The binder covers a mixed surface on an HTH hxlR-type domain-containing protein from Mitsuokella: a largely hydrophobic helix face, the loops beside it, the end of another helix, and strands bearing glutamates. Every structure and binding effect described here is predicted by computer, not measured in a laboratory.

Target sequence: MFATNHAQGLYRGIEKYGGGSIRELTLRREAGGISHGTFVAARQELCELGLIAIERIARKPHYELINPVLAEVILARSKAIYEAGPEAVWSAKQAAKKSRLARESAKSDNSTDKSGNPSESAS

Starting minibinder, 63 residues: SDRAILRAYLREIESAIRRPRSPALPSDRILARMLASNARHADDFGLTGDVARLQRMLRRRMQ

Initially, binder helix 1 lies against target V69, L70 and V73, while helix 2 stretches from target E55 and E64 past N67 to M1. Each round edits the parent, meaning the best design so far.

Problem 1. What follows from changing M to H at position 34, in helix 2?

Solution. The design ranks lower, so the parent stays. Like methionine, histidine rests against target I66 and hydrogen-bonds through its backbone to target N67, so the contacts do not explain the drop.

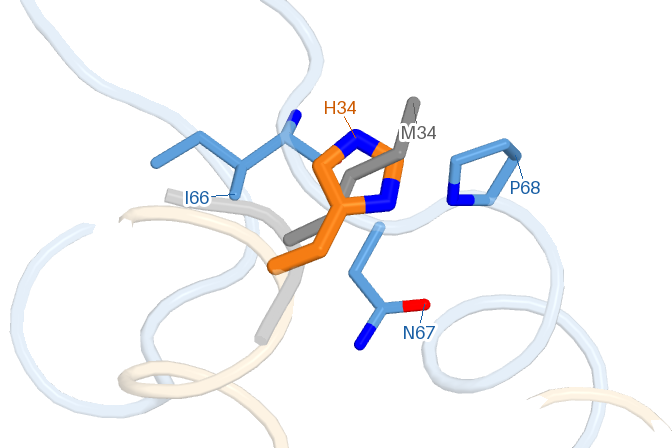
M to H at position 34, with the old side chain gray, the new one orange, and target I66, N67 and P68 blue. In every panel, a dashed line is a polar contact in that particular model; the text goes by what most predictions agree on, which may be fewer bonds.

Problem 2. How do M to Y at position 34 and H to W at position 41, both in helix 2, fare together?

Solution. The predicted effect is strongly negative, and both are discarded. In the parent, H41 nestles among target M1, L70 and I74 and hydrogen-bonds to the target's L49 backbone. The edited binder cannot be placed reliably. The larger rings may not fit, but neither edit can be blamed alone.

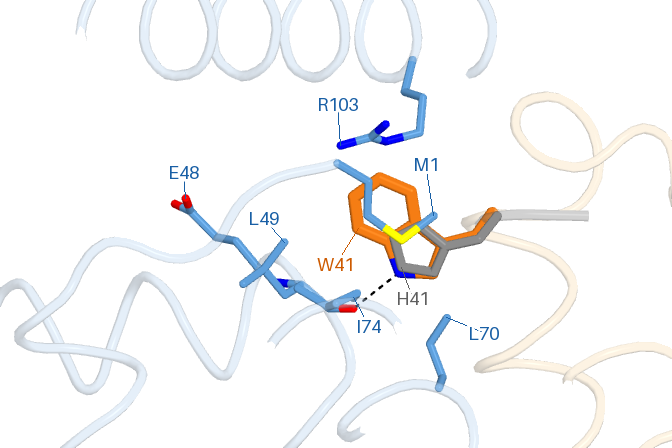
H to W at position 41, with target M1, L49, L70 and I74.

Problem 3. What does N to L at position 38, in helix 2, do?

Solution. It is predicted to boost binding greatly and is carried forward. Asparagine's hydrogen bond to target N67 gives way to leucine packing against target L70, suggesting that this spot suits a nonpolar side chain. Binder Y9 picks up a hydrogen bond to N67, while binder F45 loses touch with target M1.

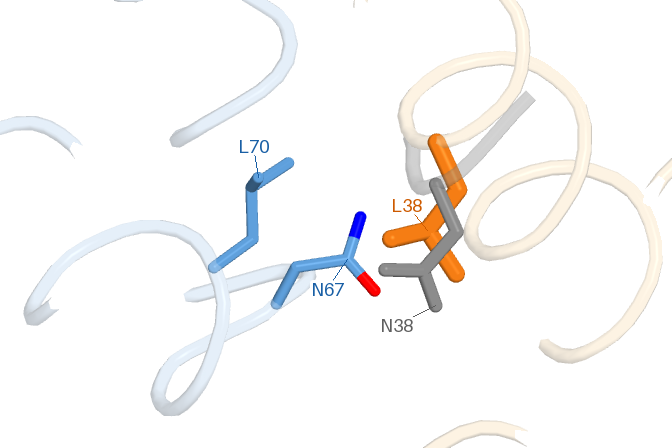
N to L at position 38, with target N67 and L70.

Problem 4. Does D to F at position 44, in helix 2, change the ranking?

Solution. The ranking is about the same, and the parent stays. Aspartate only grazes target M1, whereas phenylalanine lies against target M1 and R77. Added contact need not bring added benefit.

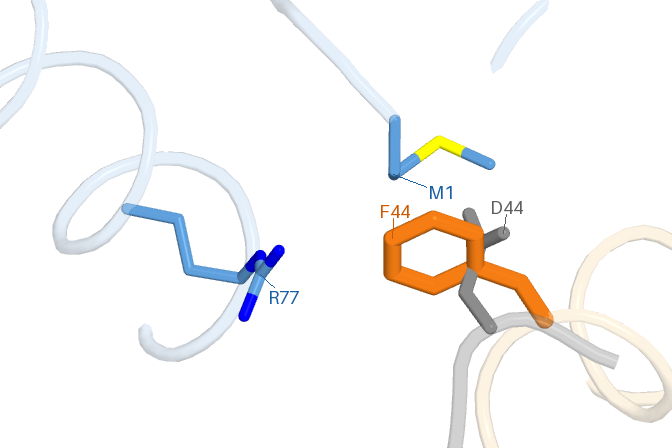
D to F at position 44, with target M1 and R77.

Problem 5. What comes of I to K at position 30, in helix 2, with T to S at position 48, in helix 3?

Solution. The pair ranks higher, and both edits enter the parent. Isoleucine has no lasting target contact, but lysine forms a salt bridge with target E64. Binder D44 and F45 also settle against target M1. Position 48 makes no stable contact either way, so the charge pairing is a plausible cause, though it is not tested alone.

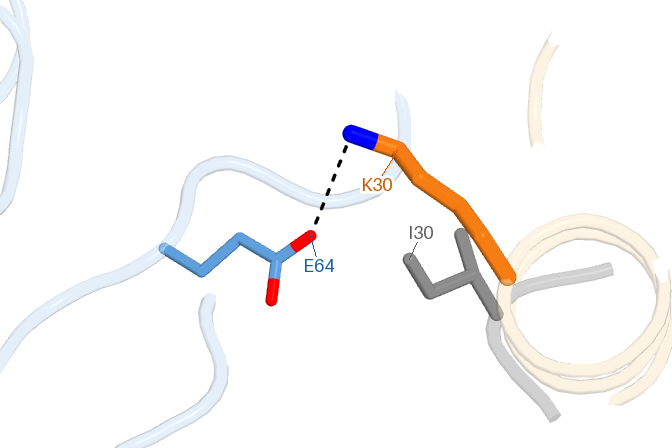
I to K at position 30, with target E64.

Problem 6. How does the design respond to L to Q at position 38?

Solution. It ranks far lower, so leucine remains. Glutamine still touches target L70 and adds a hydrogen bond to the target's L49 backbone. That bond probably cannot repay the cost of taking a polar amide out of water.

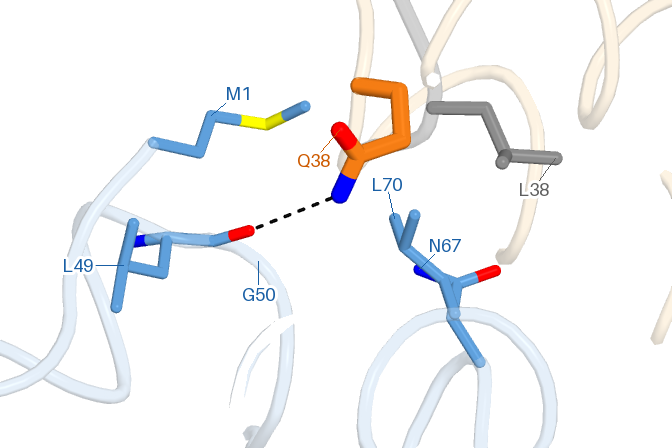
L to Q at position 38, with target L49, N67 and L70.

Problem 7. What does D to F at position 44 do in the current parent?

Solution. The predicted effect is neutral, and the edit is left out. Aspartate already meets target M1. Phenylalanine also reaches target R77, and binder R40 no longer sits near the like-charged target R103, yet no net gain results.

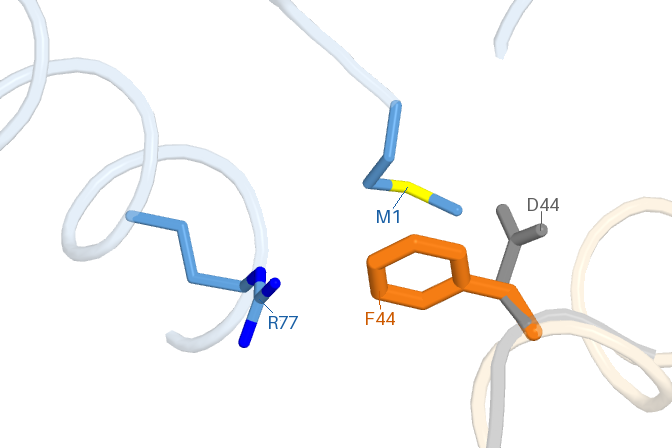
D to F at position 44, beside target M1 and R77.

Problem 8. What is the effect of L to H at position 38?

Solution. This edit is predicted to diminish binding sharply and is dropped. Histidine trades leucine's packing against target N67 and L70 for a hydrogen bond to N67. Binder Y9 loses its own bond to N67, and binder R33 leaves target I66. Polar bonding again seems a poor substitute for nonpolar packing here.

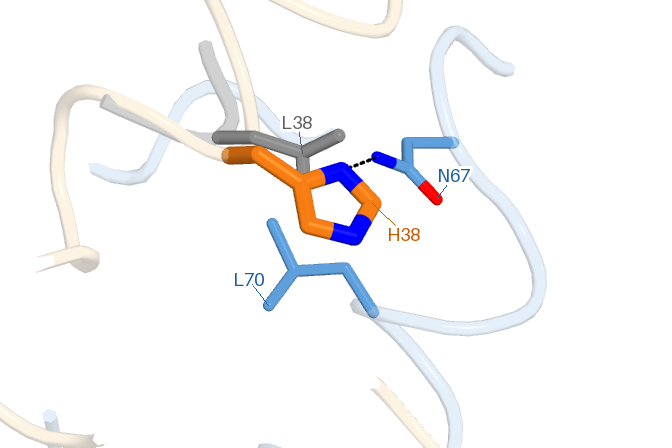
L to H at position 38, with target N67 and L70.

Problem 9. How do L to E at position 6, in helix 1, and D to Q at position 44 fare?

Solution. Together they rank far lower, and neither is kept. The parent's L6 lies on target L70 and V73, and its D44 on target M1. The variant has no dependable bound arrangement. A charge facing the hydrophobic helix is a likely cause, but the two edits are not separated.

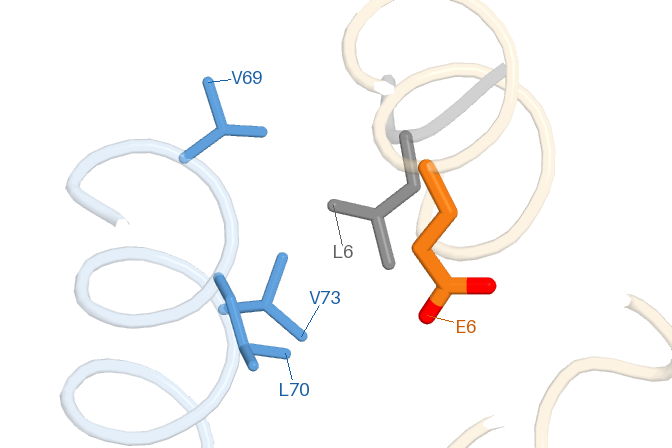
L to E at position 6, with target V69, L70 and V73.

Problem 10. What happens with Y to N at position 9, in helix 1, plus R to W at position 40, in helix 2?

Solution. Predicted binding is essentially unchanged, so the parent stands. Asparagine preserves tyrosine's hydrogen bond to target N67 and contact with target V69. Tryptophan leans on target L49, giving up arginine's bond to the target's E48 backbone but removing a positive charge near target R103. Elsewhere, binder K30 gains bonds to the target backbone while binder R33, M34 and L38 lose contacts. Gains and losses may cancel.

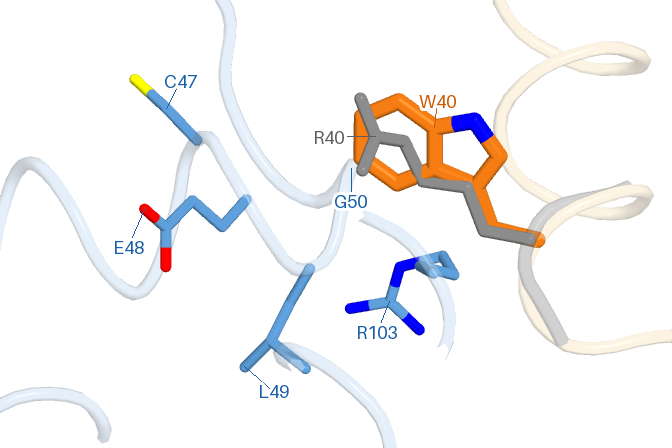
R to W at position 40, with target E48, L49 and R103.

Problem 11. Where does L to E at position 38 rank?

Solution. It ranks far lower than the parent, which is retained. Glutamate hydrogen-bonds to target N67 but abandons target L70. Binder Y9 and S37 lose their bonds to target N67 and the G50 backbone, respectively. A partly buried charge is probably costly here.

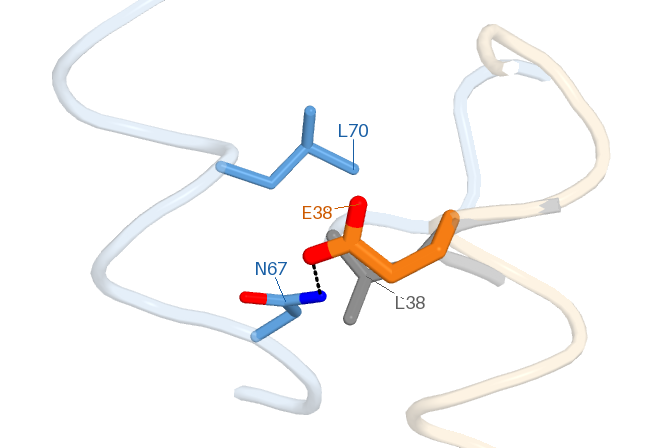
L to E at position 38, with target N67 and L70.

Problem 12. What results from K to Q at position 30?

Solution. The ranking hardly moves, and lysine stays. The salt bridge disappears, leaving glutamine just brushing target E64. This cautions against crediting that bridge alone for the gain in round 5.

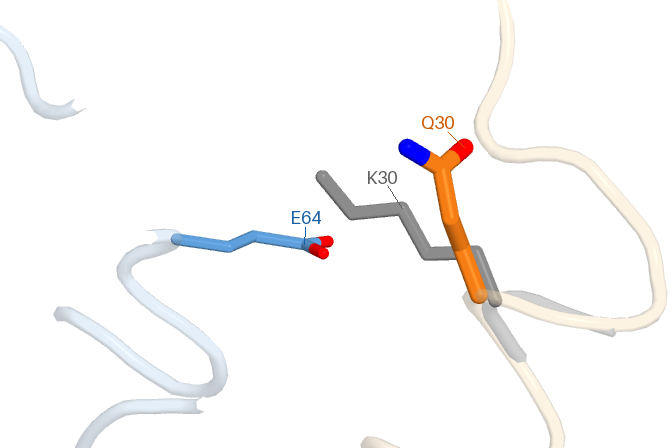
K to Q at position 30, with target E64.

Problem 13. How does F to D at position 45, in helix 2, affect the design?

Solution. A large negative effect is predicted, so phenylalanine is kept. Its ring packs against target M1, V73 and R77, whereas aspartate holds on to nothing, and binder D44 also loses M1. A short, charged side chain apparently cannot cover this patch.

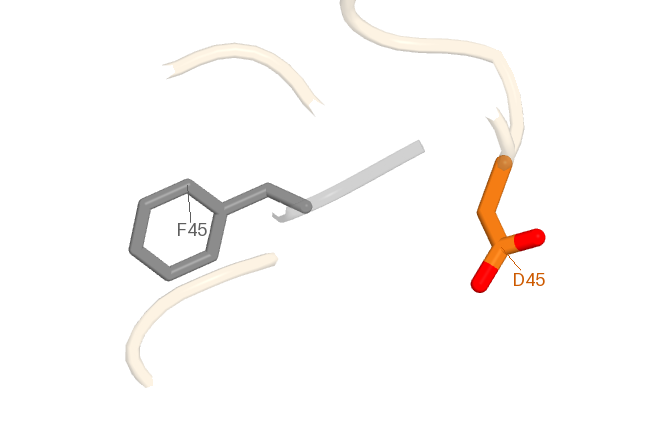
F to D at position 45, with the old binder laid onto the new pose.

Problem 14. What does Y to I at position 9 do?

Solution. It is predicted to diminish binding and is not adopted. Isoleucine keeps contact with target V69 and adds target L70, but its side chain cannot hydrogen-bond to target N67. Binder M34 and L38 lose interactions with N67 too, perhaps leaving that polar residue short of partners.

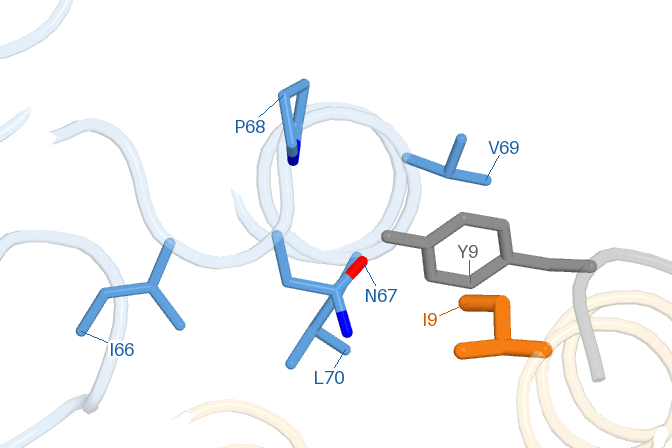
Y to I at position 9, with target N67, V69 and L70.

Problem 15. How do K to R at position 30 and M to T at position 34 compare with the parent?

Solution. The combination ranks lower and is set aside. Arginine maintains the salt bridge to target E64. Threonine only skims target I66 and N67, lacking methionine's backbone bond to N67, and binder Y9 and L38 also part from N67. This loosening may explain the result, though neither edit is isolated.

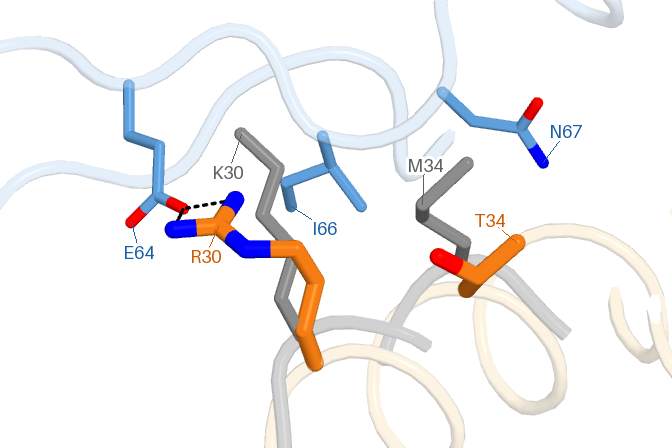
K to R at position 30 and M to T at position 34, with target E64, I66 and N67.

Problem 16. What is the outcome of Y to D at position 9?

Solution. The predicted effect is positive, and the edit is kept. Aspartate retains the hydrogen bond to target N67 and contact with target V69. Binder I5 now meets target V73, and binder K30 bonds to the backbone of target L65 and I66, although binder R33, M34 and L38 shed contacts. A small polar residue may let the helices settle differently, but similar shifts bring no gain in round 10, so the explanation is incomplete.

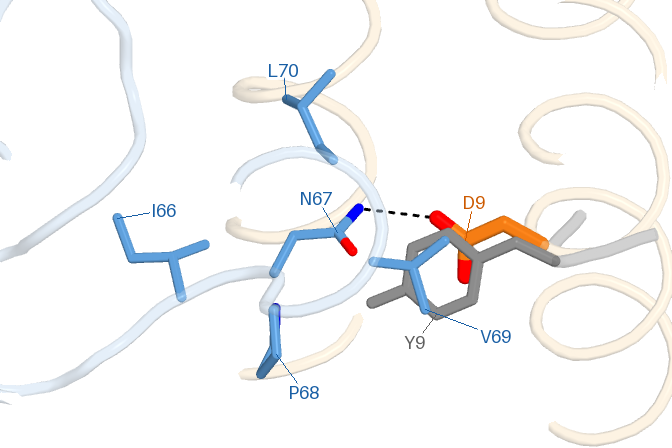
Y to D at position 9, with target N67, V69 and L70.

This design is the best overall and ranks far higher than the start, with a confidently predicted interface. It carries Y to D at position 9, I to K at position 30, N to L at position 38 and T to S at position 48.

Final sequence: SDRAILRADLREIESAIRRPRSPALPSDRKLARMLASLARHADDFGLSGDVARLQRMLRRRMQ

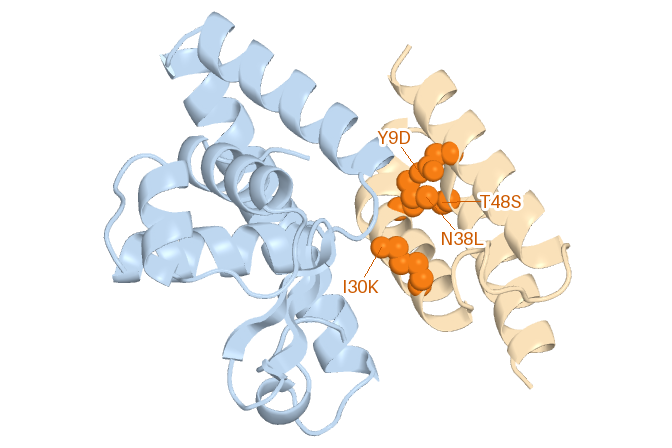
The final complex, with the target pale blue, the binder pale orange, and side chains that differ from the start as orange spheres.

Against this target, the predictions favor a nonpolar center: binder L38 on target L70, binder L6 on target L70 and V73, and binder F45 across target M1, V73 and R77. Binder H41 fits alongside, combining packing with a bond to the target's L49 backbone.

Around that center, they favor a hydrogen-bonding partner for target N67 at binder position 9, with aspartate the best tried, and methionine at position 34. Lysine or glutamine serves at position 30, facing target E64. Binder D2 and R33 form salt bridges with target R77 and E64, respectively, though neither is tested by an edit.

The clearest things to avoid are polar or charged side chains at binder position 38, aspartate at 45, isoleucine at 9 and histidine at 34. Glutamate at 6 and tryptophan at 41 are suspect only from paired edits, and an aromatic ring at 44 adds contact without predicted benefit.